# Mutating a nanobody against SufE

The target was the cysteine desulfuration protein SufE from Gammaproteobacteria: MTVIDQLVEDFELLSDWDERFNYIMELGEKLPAMPEAEKTEQTLVRGCTSKSWVRGWFTDGRFDFTADSEAIIGRGMLSLARNIYVGKTAREMLEIDLLDFANRTGLMAHLTPTRQKGLHALIMLLRRLASEQLAREEK

The starting binder was a 113-residue nanobody: DVQLVESGGGLVQPGGSLRLSCAASESIVSEYIMAWYRQGPGEQRELVAVIFRGGKTNYADSVKGRFTISRDNAKNMVYLLMSNLRPEDTAVYYCNRFIYEPWGQGTQVTVSS

Backbone model:
Amino acid sequence: MTVIDQLVEDFELLSDWDERFNYIMELGEKLPAMPEAEKTEQTLVRGCTSKSWVRGWFTDGRFDFTADSEAIIGRGMLSLARNIYVGKTAREMLEIDLLDFANRTGLMAHLTPTRQKGLHALIMLLRRLASEQLAREEK
Amino acid sequence: DVQLVESGGGLVQPGGSLRLSCAASESIVSEYIMAWYRQGPGEQRELVAVIFRGGKTNYADSVKGRFTISRDNAKNMVYLLMSNLRPEDTAVYYCNRFIYEPWGQGTQVTVSS
């Protein structure tokens, strides 16, 4: 059973969309604010209508990142991504299908097109960071 | 930082009842969706009950009608009242915030005649 399969199973106990949405909003409330000095053109997530920032790094081959967003739902999605990706190796990150999670839990279908674009941008950013790290490790 | 300590487990006969407690080291019980999980021998950890910030509860089908999750926000406590216990409820039970790490030691529940 994959990490995503387990997460989808756990989400089944949040039995309707309002419960799932409220969980994501609660996660957004809990995301630590990113220092203003870290909100730069280099950390800006391109493709998000509401400004969002991600600064990721690997320590001993394991991923961590700080993040922020001007939108509470964006903060919620970033916080969920932290719960899933922090501590993973680059290879493990590439095995995670966050898009599949979003589709199976109804998250994608309940987002506006603008929010959907933002989630896609985050997914692509995380995959890029993992791919770049794996390439460095295989040299 | 946040520590969660489970207690109240033990050996109980089929059909019996047991009440589990979860003490949090910080005031988190009112701020998060809190959950009970269990892991039986050789199995993956499974989510059995959740309690939302507003007090609504949901349960896995396997325990619905038999288990009750509750909390005391002032004491930073979460509880799981288990009734009509079955051998398949034998597991280590863990309390945590919904979809968070790390996990505590858990408390062993053994249902055996």

The site on SufE was mostly helical, with hydrophobic residues (L7, F11, L13, L14, Y23, L27) among acidic ones (D10, D16, E19, E26, E29) and the basic K30. Numbering runs sequentially along each chain and follows no antibody scheme.

All structures and outcomes here were computed, and none was confirmed by experiment. Each step mutated the best design so far, called the parent, and was compared with it.

## Step 1: F98->L

Variant F98->L showed a large loss in predicted affinity. In the binder's CDR3, F98 had rested against target D10, F11, L14 and Y23. With leucine there, the complex could not be modelled reliably. The smaller side chain probably could not cover this broad patch as the ring had.

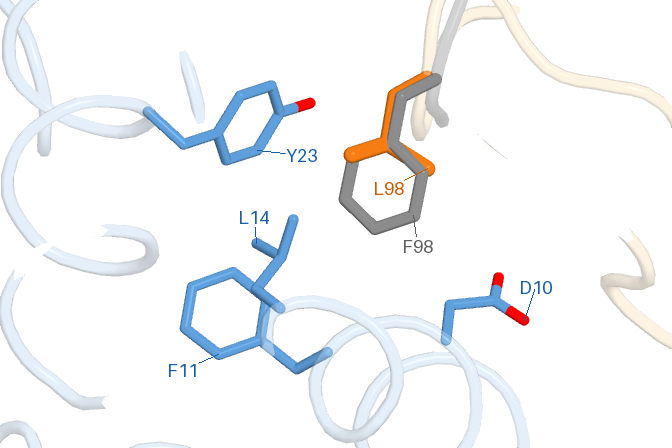
Binder F98->L near target D10, F11, L14 and Y23, with the old side chain gray, the new one orange and target residues blue. Dashes in these pictures mark polar contacts in a single prediction; a bond that most other predictions lack is treated as absent in the text.

## Step 2: R53->S/I99->W

Taken together, R53->S/I99->W appeared to disfavor binding in the prediction. R53 in CDR2 had formed a salt bridge with target E29, while I99 in CDR3 touched target L7, F11 and Y23. The variant's placement was uncertain, and either the lost charge or the added bulk could have been responsible.

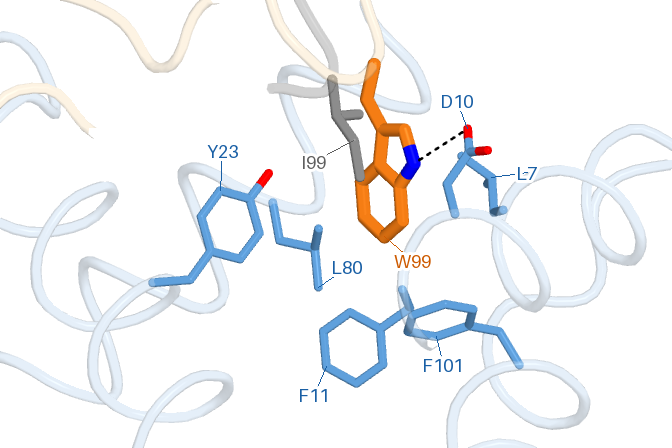
Binder I99->W with target L7, D10, F11, Y23, L80 and F101.

## Step 3: I33->P/F98->L

With I33->P/F98->L, the binder was predicted to bind far more loosely. I33 in CDR1 had shared target Y23 with binder F98, and no dependable arrangement emerged without them. Proline may have distorted the backbone, but F98->L alone had already caused a large loss.

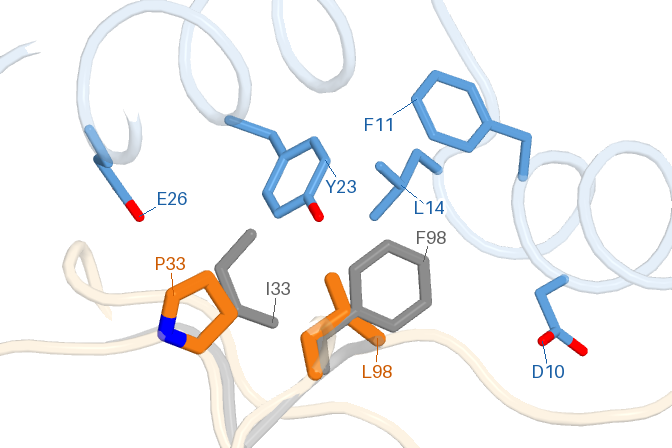
Binder I33->P/F98->L, laid onto the parent's pose, with target D10, F11, L14, Y23 and E26.

## Step 4: F52->L

F52->L rendered the binder far more potent in predicted binding. In CDR2, phenylalanine had contacted target L14 and E19, whereas leucine touched only E19. A smaller hydrophobic side chain may have let the loop settle better, though the contacts alone did not explain the gain. This variant became the parent.

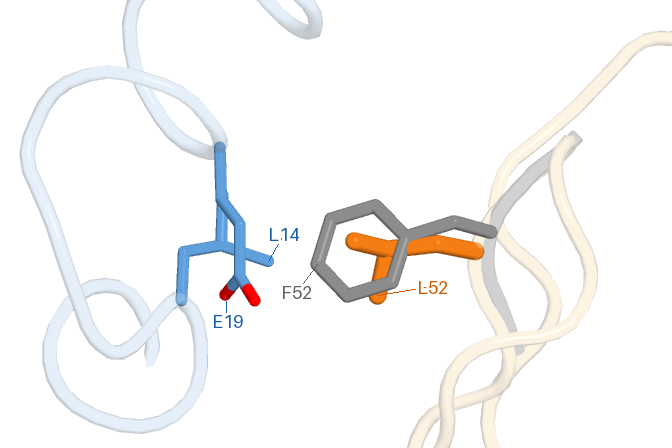
Binder F52->L beside target L14 and E19.

## Step 5: E31->R

Variant E31->R showed a large drop in computed affinity. E31 in CDR1 had made a backbone hydrogen bond with target K30, and arginine put a positive charge near that lysine. Binder R53 lost its salt bridge to target E29, and binder N58 its hydrogen bond to target E19, although new contacts formed with target S15 and D10. Repulsion plausibly shifted the wider interface.

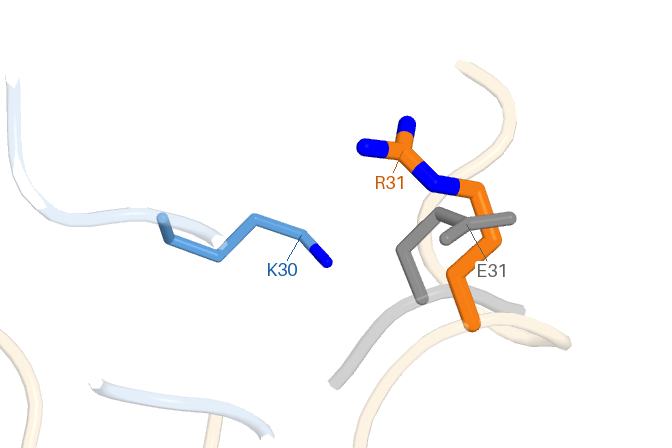
Binder E31->R beside target K30.

## Step 6: L52->Y/I99->L

As a pair, L52->Y/I99->L appeared to disfavor modelled binding strongly. Binder L52 had touched target E19, while binder I99 met target L7 and F11 and made a backbone hydrogen bond with target N83. No trustworthy complex resulted. Restoring a ring at position 52 was a plausible cause, but the mutations were not separated.

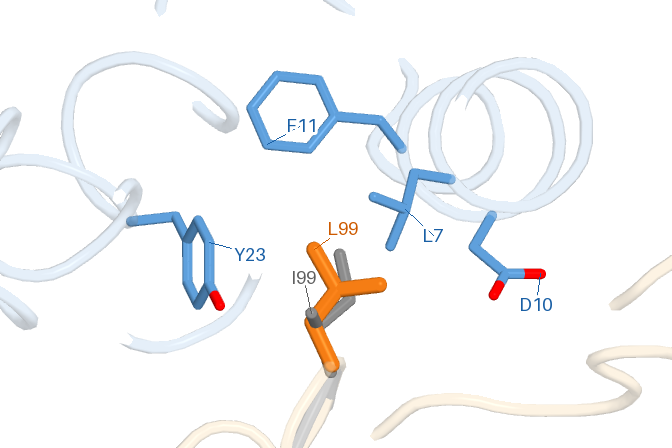
Binder I99->L with target L7, D10, F11 and Y23.

## Step 7: E31->M/I99->S

Carrying E31->M/I99->S, the binder was expected to hold the target far more loosely. Methionine removed the negative charge near target K30, and serine removed most of the hydrophobic surface facing target L7 and F11. Either could have mattered, and the new contacts were too uncertain to read.

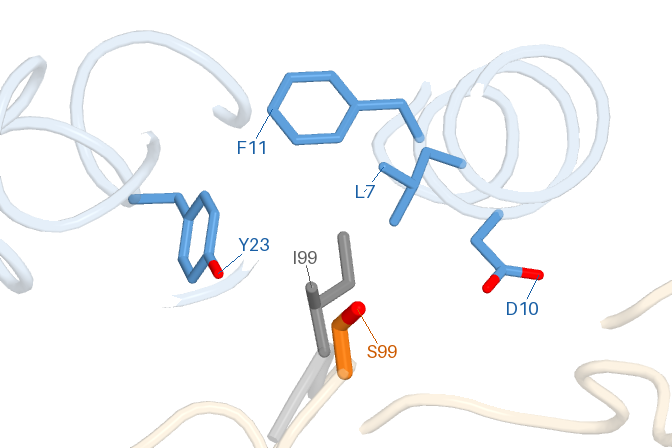
Binder I99->S, laid onto the parent's pose, with target L7, D10, F11 and Y23.

## Step 8: L52->N/F98->Y

L52->N/F98->Y left predicted binding much weaker. Asparagine replaced the hydrocarbon beside target E19, and tyrosine added a hydroxyl to the ring facing target D10, F11, L14 and Y23. Burying polar groups without partners is costly, which may explain why the binder found no clear position.

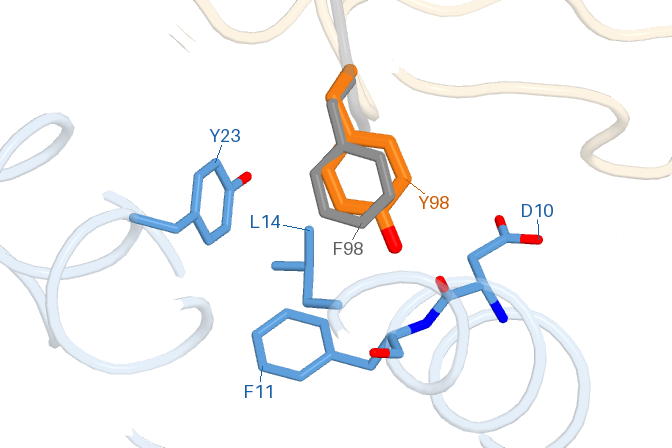
Binder F98->Y, laid onto the parent's pose, with target D10, F11, L14 and Y23.

## Step 9: E31->D/Y32->D

Variant E31->D/Y32->D lost predicted affinity. In CDR1, D31 kept the backbone hydrogen bond with target K30, while D32 replaced tyrosine's packing against that lysine with a salt bridge. An exposed ion pair may have been worth less than the aromatic contact, although the shortening at position 31 could also have contributed.

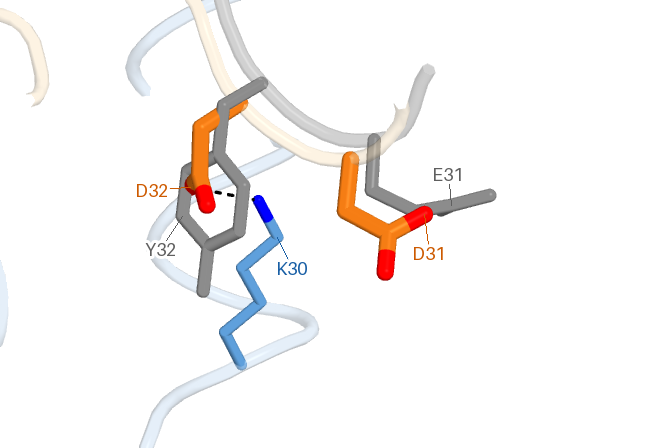
Binder E31->D/Y32->D beside target K30.

## Step 10: L52->F/Y59->F

In combination, L52->F/Y59->F appeared to weaken computed binding greatly. Binder F52 regained target L14, while binder I33 lost it and framework Q44 picked up target M1. Position 59 in CDR2 only grazed target L13 with either ring, so undoing step 4 was the likelier cause.

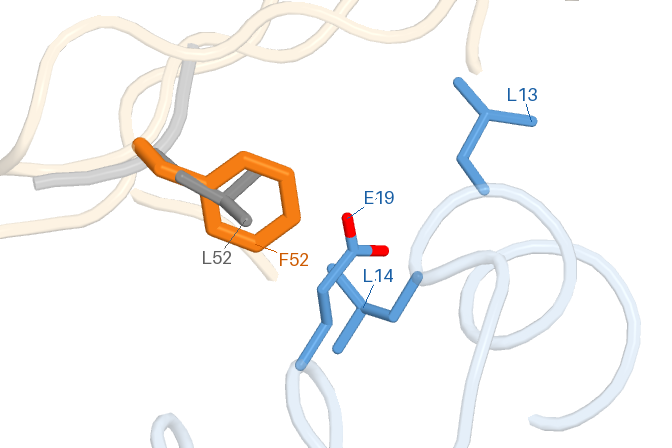
Binder L52->F with target L13, L14 and E19.

## Step 11: E31->N/L52->I

With E31->N/L52->I, modelled binding was far looser. Binder N31 kept the backbone hydrogen bond with target K30 and also leaned against it, while binder I52 touched target L14 as well as E19. These added contacts did not explain the loss, though removing the charge near the lysine may have played a part.

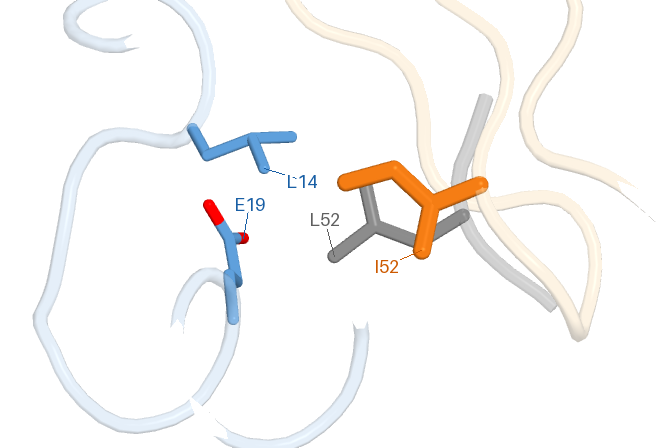
Binder L52->I with target L14 and E19.

## Step 12: N58->K/F98->N

N58->K/F98->N rendered the binder far less potent in predicted binding. N58 in CDR2 had hydrogen-bonded to target E19 and the backbone of target L13. Lysine was probably too long to copy that geometry, and asparagine at binder position 98 gave up the aromatic packing. The variant could not be placed reliably, and neither effect was isolated.

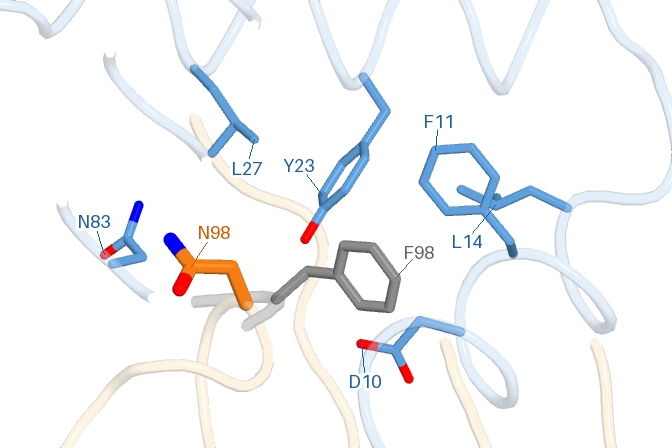
Binder F98->N with target D10, F11, L14, Y23, L27 and N83.

## Step 13: L52->I

Variant L52->I showed a loss in computed affinity. Isoleucine kept the contact with target E19 and added target L14. It matches leucine in size but branches closer to the backbone, so shape probably mattered. The loss was smaller than in step 11, suggesting that E31->N had carried its own cost.

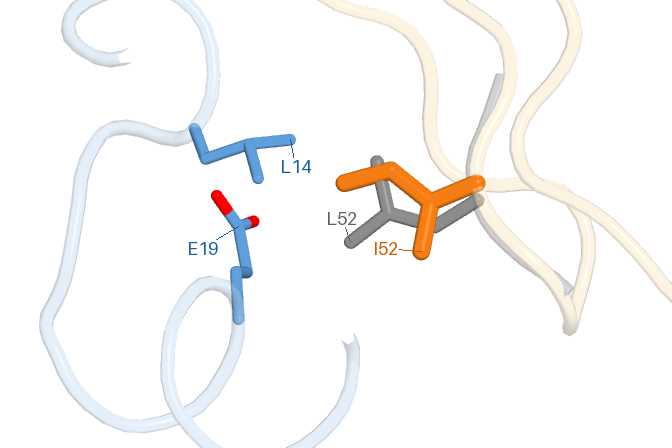
Binder L52->I beside target L14 and E19.

## Step 14: E31->K/L52->R

Taken together, E31->K/L52->R appeared to disfavor predicted binding strongly. Lysine put a positive charge at the position facing target K30, as in step 5. Arginine might have paired with target E19, but was perhaps too long for leucine's place. Without a credible complex, both explanations remained tentative.

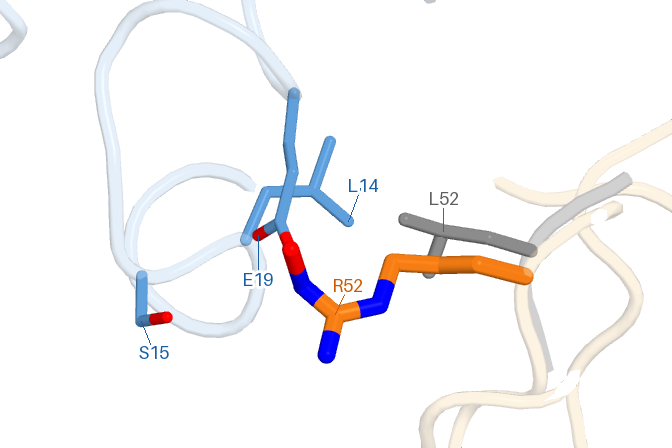
Binder L52->R with target L14, S15 and E19.

## Step 15: I33->T/I99->L

With I33->T/I99->L, the binder was predicted to bind more tightly. Binder T33 gave up target L14, kept target Y23, and gained backbone and side-chain hydrogen bonds with target E26. Binder L99 moved from target L7 and F11 to Y23, retaining the backbone bond with target N83.

Elsewhere, binder E31 exchanged its backbone bond with target K30 for a salt bridge, binder K56 paired with target D16, and binder Y100 reached target L27. Threonine's methyl and hydroxyl plausibly suited a spot between a ring and a carboxylate, but neither mutation was tested alone. Both were carried forward in the new parent.

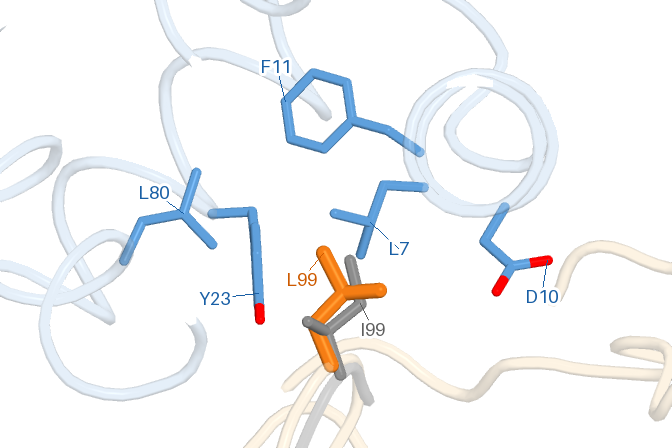
Binder I99->L with target L7, D10, F11, Y23 and L80.

## Step 16: Y32->H/Y100->R

Y32->H/Y100->R made modelled binding weaker. Binder H32 still lay against target K30, but R100 in CDR3 kept only target N83 and lost L27. Binder V50 gained a contact with target L14. The missing hydrophobic contact at position 100 may have mattered, though histidine could have shared the blame.

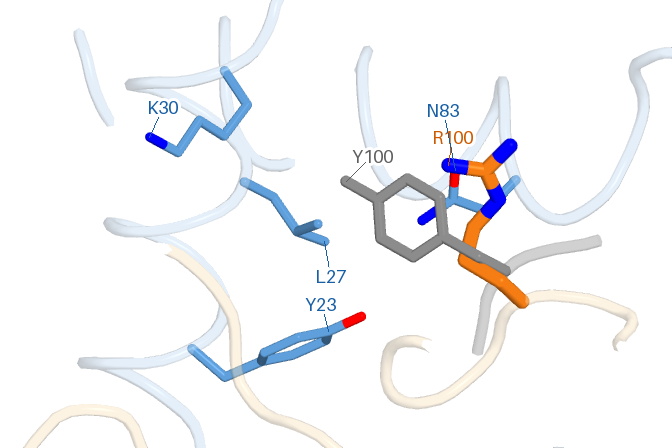
Binder Y100->R with target Y23, L27, K30 and N83.

## Step 17: V50->W

Variant V50->W showed a large loss in predicted affinity. V50 in CDR2 had sat against target L13, and the tryptophan variant had no well-defined binding arrangement. The much larger side chain probably held the two surfaces apart.

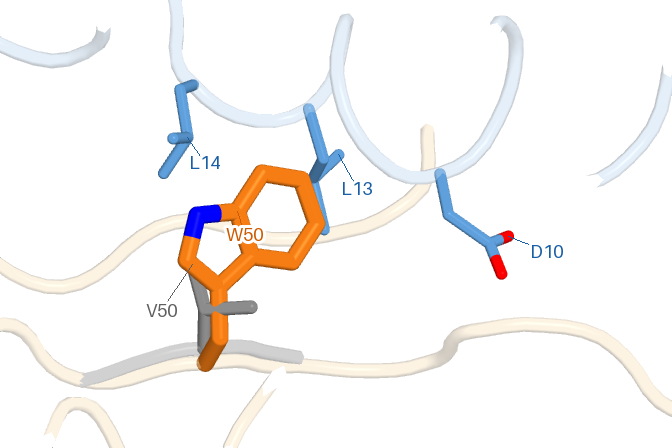
Binder V50->W, laid onto the parent's pose, with target D10, L13 and L14.

## The final design

The best design came from step 15 and carried I33->T/F52->L/I99->L: DVQLVESGGGLVQPGGSLRLSCAASESIVSEYTMAWYRQGPGEQRELVAVILRGGKTNYADSVKGRFTISRDNAKNMVYLLMSNLRPEDTAVYYCNRFLYEPWGQGTQVTVSS

It was predicted to bind far better than the starting nanobody, and its interface was modelled with confidence.

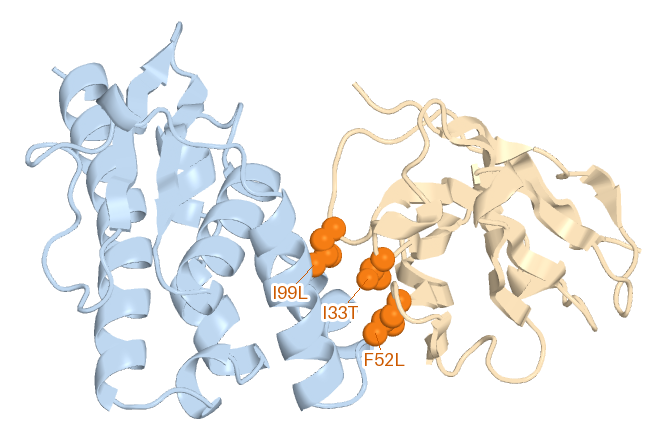
The final complex, with the target pale blue, the binder pale orange and side chains that differ from the start as orange spheres.

## What SufE wants from a binder

The predictions favored a closely fitted hydrophobic center. Binder F98 lay against target D10, L14 and Y23, with binder L99 also on Y23 and binder Y100 on target L27 and N83. Compact V50 and framework L47 covered target L13. At binder position 52, beside target L14 and E19, leucine was preferred to phenylalanine or isoleucine.

Around that center, the favored design matched the target's polar groups. Binder E31 and Y32 met target K30 with an acid and a ring. Binder R53 paired with target E26 and E29, and binder K56 with target D16 and E19. Short polar side chains supplied hydrogen bonds, binder T33 to target E26 and binder N58 to target L13 and E19.

The predictions argued against positive charge at binder position 31, bulk at 50 and trading the ring at 98 for leucine. Polar residues at 52 and replacements for the tyrosines at 32 and 100 also fared poorly, though they were tried only alongside other mutations.